An antibody Fv against a bacterial HARE-type helix-turn-helix protein

The target is a bacterial HTH HARE-type domain-containing protein, or possibly one domain of it. The binding site spans helical surfaces, neighbouring loops and the N-terminus. All structures and effects on binding described here are computed, not measured.

Target sequence: MYAKTEAAYLILKDYKKPLHVREIIRIALANGMFETKGKTPELSLSASIYSENKLRTQKGESLRFCRIGKETWGLIEWGLEPIKPKVSKWVRRG

Starting Fv: VH: EVQLQQSGAELVRAGSSVKMSCKASGYTSTINSSNWVKQRPGQGLEWIGYILFENGYSKYNEKFKGKTTLTVDKSSSTAYMQLRSLTSEDSAVYFCARYVLKSPDSDNEYWGQGTTLTVSS VL: DIQMTQTTSSLSASLGDRVTISCRASQDIRLYLNWYQQKPDGTVKLLIYYASRLASGVPSRFSGSGSGTDYSLTISNLEQEDIATYFCQQYYRYPRTFGGGTKLEIK

Antibody residues are marked HC for the heavy chain or LC for the light chain, and unmarked residues belong to the target. Numbering runs sequentially along each chain.

On its helices the site offers nonpolar side chains, including L10, I11, I27, L29 and A30, alongside the charges of D14, E23 and R26. The loop from G32 to K39 adds exposed backbone, and M1 and Y2 provide a further packing surface. The starting Fv serves as the first running best.

Round 1. The mutation HC P104R improves predicted binding. In CDR-H3, proline rests against Y15, whereas arginine only grazes K17 and the adjacent HC S103 takes up packing on Y15. With no new salt bridge, the benefit may come from freeing the loop of proline's backbone constraint. The mutation is carried forward.

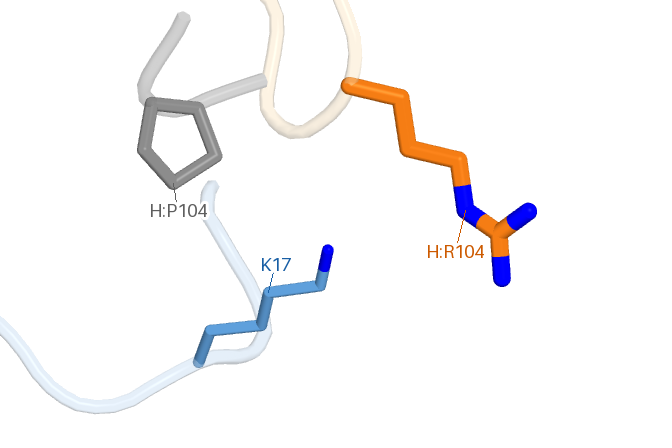
HC P104R near K17, with the old binder laid onto the new pose, the old side chain gray, the new one orange and target residues blue. Dashes in these pictures mark polar contacts in a single prediction; the text goes by what most predictions agree on, which may be fewer bonds.

Round 2. The HC S33T variant, set against the running best, is predicted to be a weaker binder. Threonine keeps this CDR-H1 position's hydrogen bond to the N31 backbone and adds packing against N31. The contacts do not explain the loss, though the extra methyl group may fit awkwardly. Serine stays.

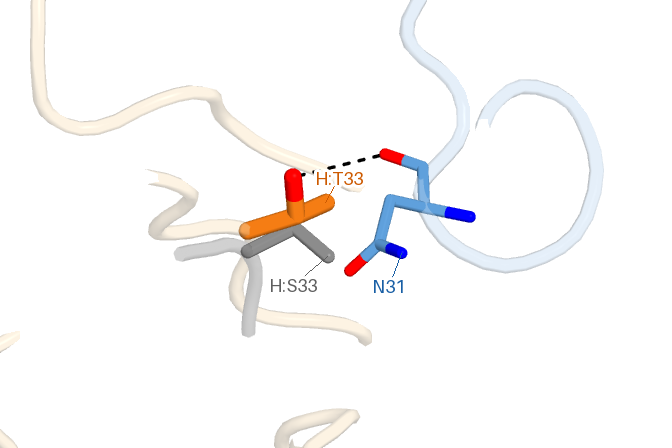
HC S33T beside target residue N31.

Round 3. With HC L52W, modelled engagement of the target is reduced. Leucine in CDR-H2 lies against Y2, and tryptophan reaches both Y2 and M33, but HC E54 loses its hydrogen bond and packing with Y2. The bulky indole may disturb its surroundings more than its added contact repays, and leucine is retained.

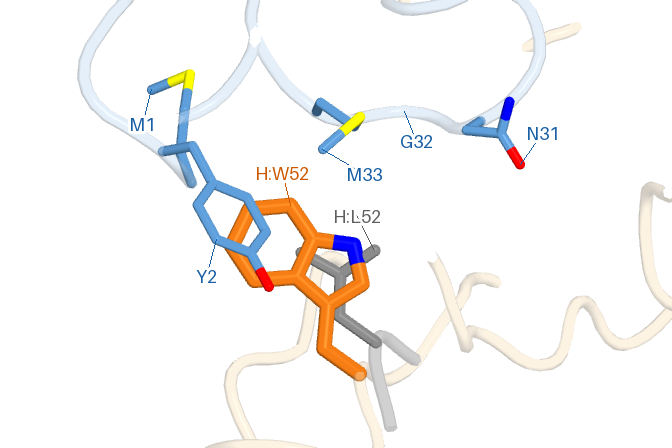
HC L52W with M1, Y2, N31, G32 and M33.

Round 4. Once LC R53K is introduced, the Fv becomes a weaker binder in the prediction. The CDR-L2 arginine forms a salt bridge with E23 despite the nearby positive charge of R26. Lysine scarcely reaches either, although LC Y49 gains contact with R26. Charge alone seems insufficient without arginine's reach, and the mutation is dropped.

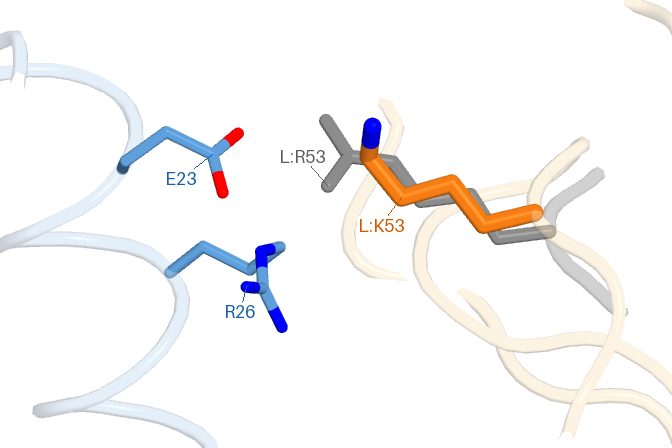
LC R53K with E23 and R26.

Round 5. Together, HC N55R and HC L101V give a computed gain in affinity. In CDR-H2, arginine lies against Y2, which asparagine only brushes, while HC E54 gives up its contacts with Y2. In CDR-H3, valine preserves leucine's packing on Y15 and I27. The new contact between a long side chain and an aromatic ring is a plausible contributor, but this round cannot divide the credit. Both mutations join the running best.

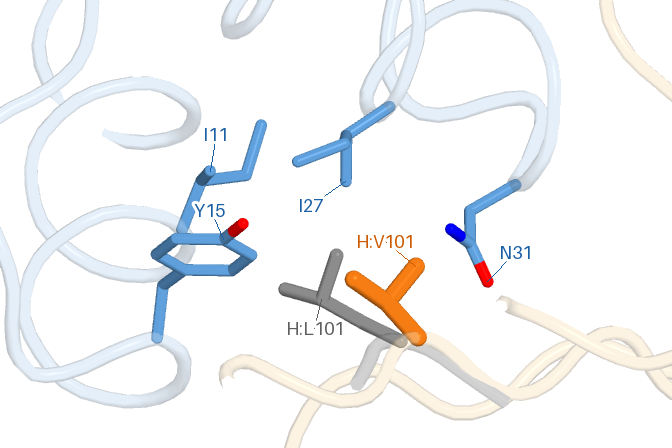
HC L101V among I11, Y15, I27 and N31.

Round 6. The predicted grip of the LC Y49F and LC R96K variant is far looser than before. Phenylalanine at the framework position makes fuller contact with R26. In CDR-L3, however, lysine loses arginine's hydrogen bonds to the backbone of L29 and A30. A guanidinium group can bridge neighbouring carbonyls, so its removal is the likelier cause, though it is not tested alone. Neither mutation is kept, despite new contacts elsewhere.

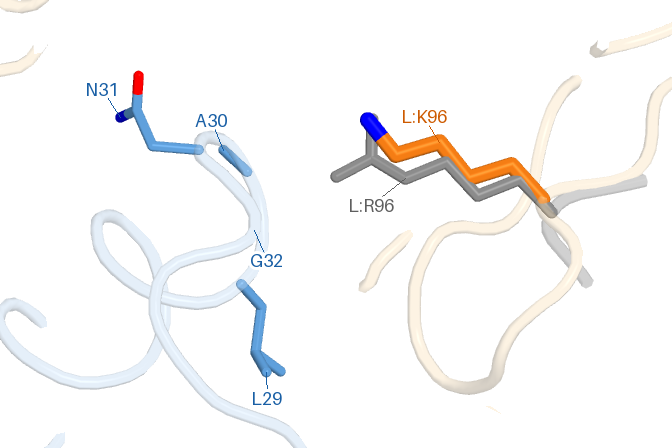
LC R96K beside the stretch from L29 to G32.

Round 7. LC Y91F leaves predicted binding about the same. Either ring at this CDR-L3 position covers L29 and A30, which suggests that the hydroxyl adds little on this nonpolar patch. Extra packing elsewhere, on R26 and K37, brings no clear advantage, and the running best keeps tyrosine.

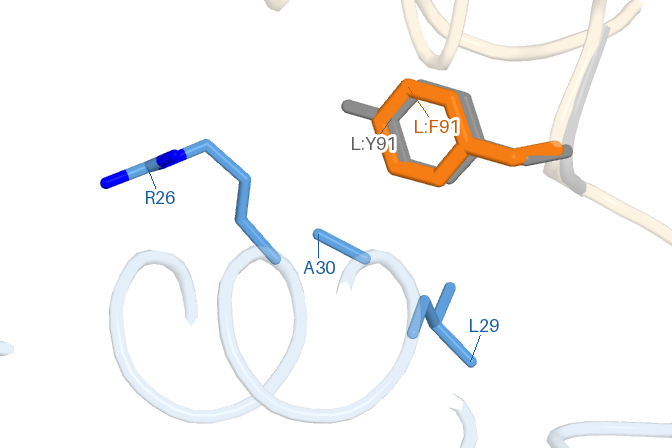
LC Y91F with R26, L29 and A30.

Round 8. The variant combining HC R55N and LC Y32F is expected to bind more weakly than the running best. The return to asparagine leaves only glancing contact with M1 and Y2. Phenylalanine in CDR-L1 maintains tyrosine's packing on R26 and L29 and adds I25. Losing arginine's contact with Y2 is a reasonable explanation, although the missing hydroxyl could also matter. Both are set aside.

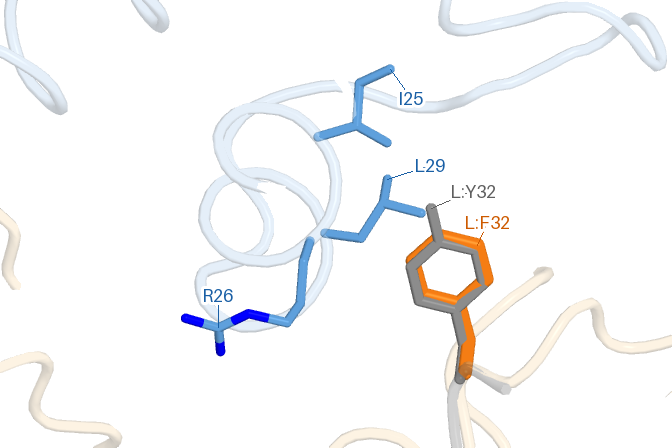
LC Y32F with I25, R26 and L29.

Round 9. The joint effect of HC L52Y and LC Y91H is reduced engagement in the model. Tyrosine keeps leucine's contact with Y2, adds M33 and hydrogen bonds to the backbone of N31 and M33, but HC S33 loses its own bond to N31. Histidine retains L29 and lets go of A30. Either a large ring at HC 52, as in round 3, or a more polar ring at LC 91 could be responsible. The running best stands.

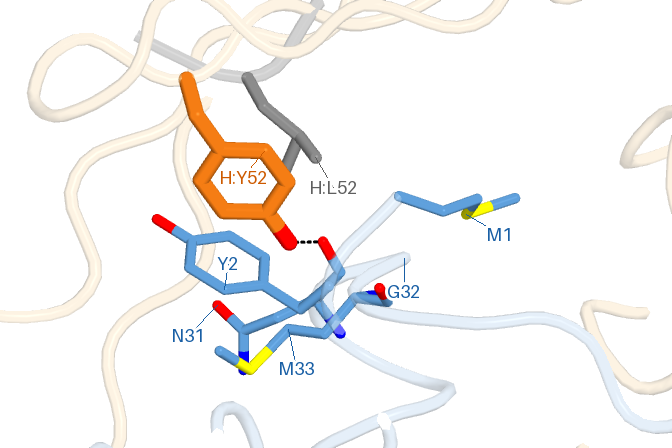
HC L52Y with M1, Y2 and the stretch from N31 to M33.

Round 10. With HC S29H in place, the Fv is predicted to bind less tightly. Serine in CDR-H1 hydrogen bonds to D14, which histidine hardly contacts. The HC I31 backbone picks up a bond to D14, and HC K102 settles against Y15 but approaches the like charge of K17. A small hydroxyl donor appears better matched to the carboxylate, and serine remains.

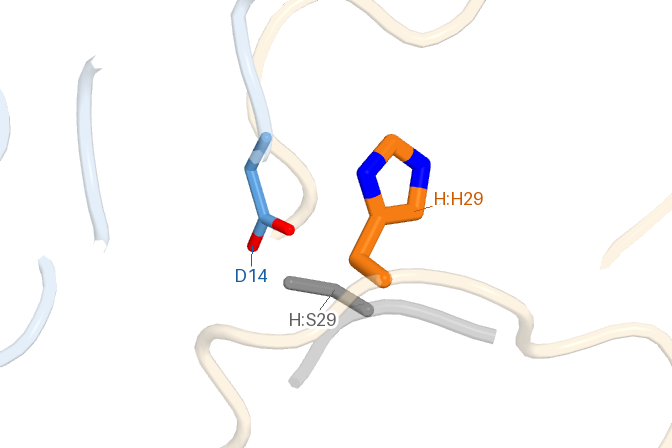
HC S29H beside D14.

Round 11. HC Y99V paired with LC Y32D gives a large loss in computed affinity. The CDR-H3 tyrosine hydrogen bonds to R26 and rests on A30, while the CDR-L1 tyrosine covers R26 and L29. Their shorter replacements make only marginal contact, and LC R93 loses a hydrogen bond to T36. Removing both rings probably leaves this helix poorly covered, though their separate shares are unknown. Neither mutation is adopted.

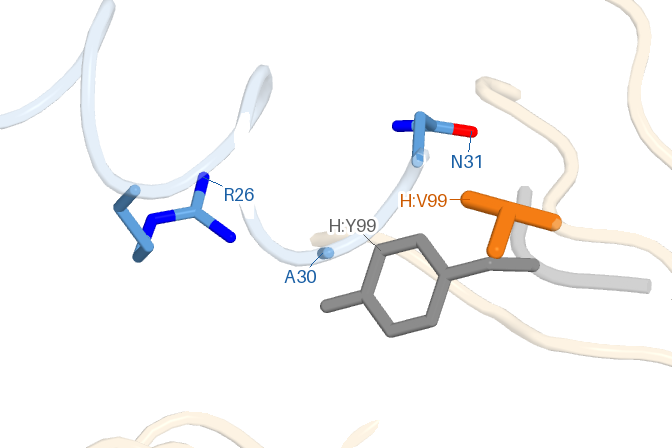
HC Y99V with R26, A30 and N31.

Round 12. With HC Y50K and LC Y50G, the modelled grip is much looser. Lysine in CDR-H2 reproduces tyrosine's packing and backbone hydrogen bond at G32, whereas glycine in CDR-L2 has no side chain to lay against R26. This points toward the lost LC ring, although a cost from the new HC charge cannot be excluded. Both tyrosines stay.

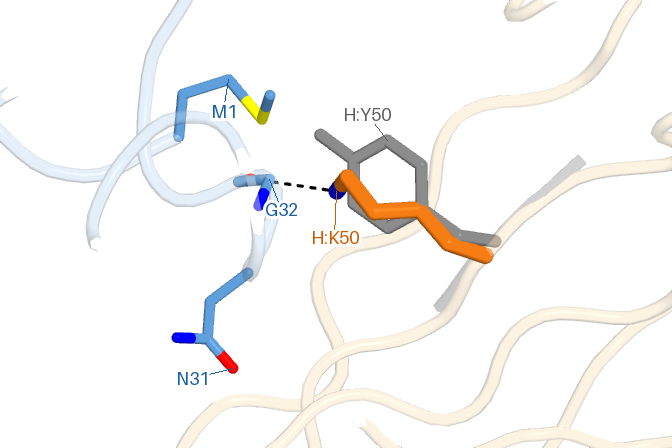
HC Y50K with M1, N31 and G32.

Round 13. HC R55K combined with HC D107F yields far poorer predicted binding. Lysine only skims Y2, where arginine packs. Phenylalanine in CDR-H3 contacts R26 but forfeits aspartate's salt bridge, plausibly leaving that positive charge uncompensated close to LC R53. Added LC packing on R22, I25 and R26 does not rescue the pair, which is discarded.

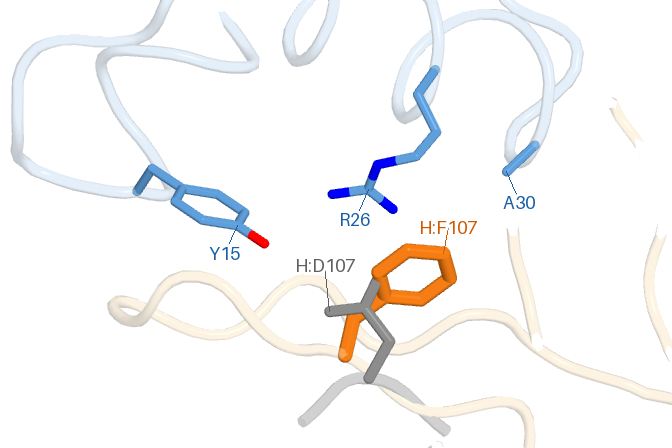
HC D107F with Y15, R26 and A30.

Round 14. Compared with the running best, the HC R55T variant is a weaker binder in the model. Threonine still contacts Y2, so the contacts offer no clear explanation. This single mutation does show a preference for arginine, perhaps because its flat, charged group suits the aromatic ring. Arginine is kept.

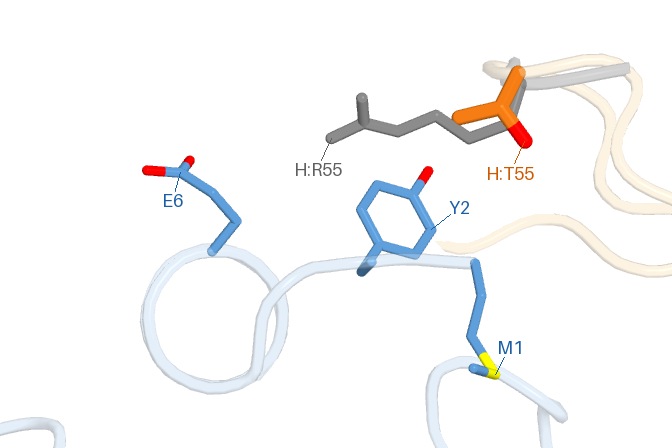
HC R55T with M1, Y2 and E6.

Round 15. HC S29V together with LC R96E sharply reduces predicted engagement. The variant has no reliably modelled pose, so its contacts cannot be described. Valine lacks the hydroxyl that bonds to D14, and glutamate cannot donate arginine's hydrogen bonds to the L29 and A30 backbone. Either could contribute, and neither is carried forward.

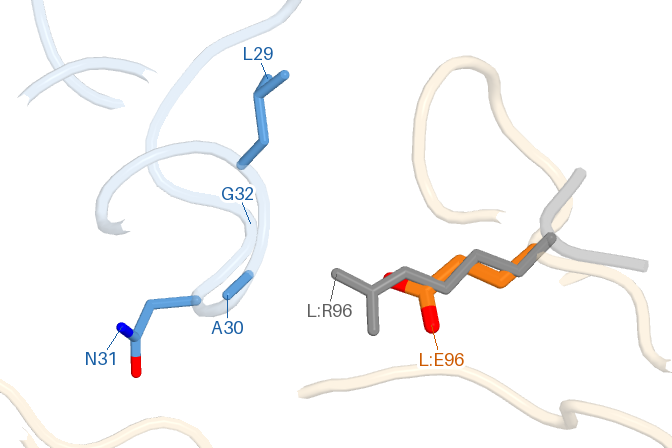
LC R96E with L29, A30, N31 and G32.

Round 16. Once HC Y57W is introduced, the Fv is expected to bind more weakly. Tyrosine in CDR-H2 lies against M1, and tryptophan extends that contact to Y2 while LC R93 gains packing on K37. These additions do not account for the decline, and tyrosine is retained.

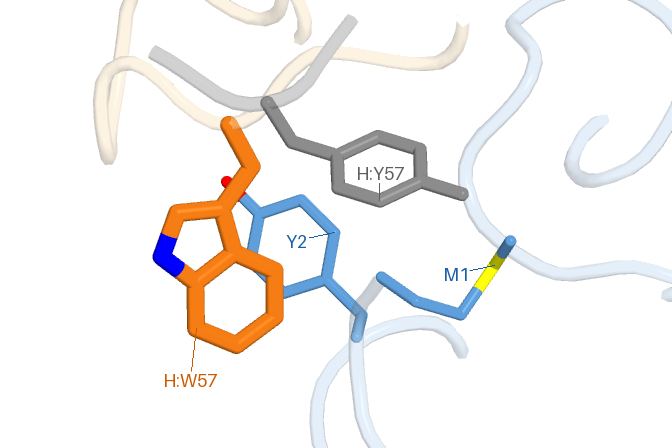
HC Y57W beside M1 and Y2.

The best design overall is the one from round 5, carrying HC N55R, HC L101V and HC P104R. Its predicted binding is far better than that of the starting Fv, and its interface is modelled with confidence.

Final Fv: VH: EVQLQQSGAELVRAGSSVKMSCKASGYTSTINSSNWVKQRPGQGLEWIGYILFERGYSKYNEKFKGKTTLTVDKSSSTAYMQLRSLTSEDSAVYFCARYVVKSRDSDNEYWGQGTTLTVSS VL: DIQMTQTTSSLSASLGDRVTISCRASQDIRLYLNWYQQKPDGTVKLLIYYASRLASGVPSRFSGSGSGTDYSLTISNLEQEDIATYFCQQYYRYPRTFGGGTKLEIK

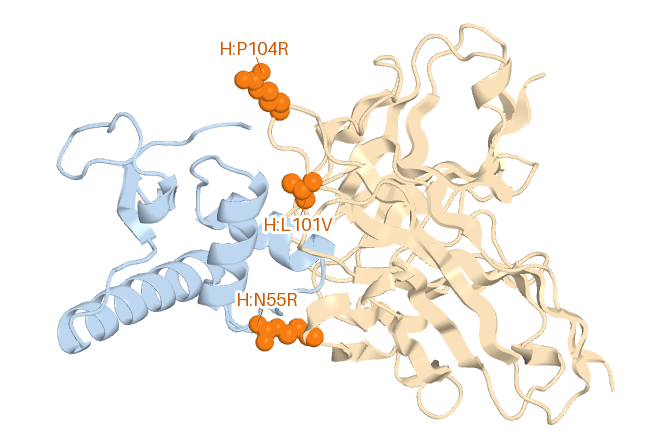
The final complex, with the target pale blue, the binder pale orange and side chains that differ from the start as orange spheres.

The predictions favor a binder that surrounds the helix bearing E23, R26, L29 and A30 with well-placed charges and aromatic rings. Arginine at LC 53 reaches E23, and either tyrosine or phenylalanine serves at LC 91. Evidence from paired mutations, which is less specific, supports aspartate at HC 107 opposite R26, arginine at LC 96 for the backbone, and tyrosines at HC 99, LC 32 and LC 50.

Elsewhere, the models favor small serines at HC 29 and HC 33 for D14 and the N31 backbone, and leucine at HC 52, arginine at HC 55 and tyrosine at HC 57 around M1 and Y2. Near Y15, valine is accommodated at HC 101 and arginine is preferred to proline at HC 104. HC I31 covers the nonpolar patch of L10, I11 and M33, though no alternative is tested. The predictions argue against larger rings near the target's N-terminus, lysine in place of the contacting arginines, and giving up a hydrogen bond or salt bridge for extra packing.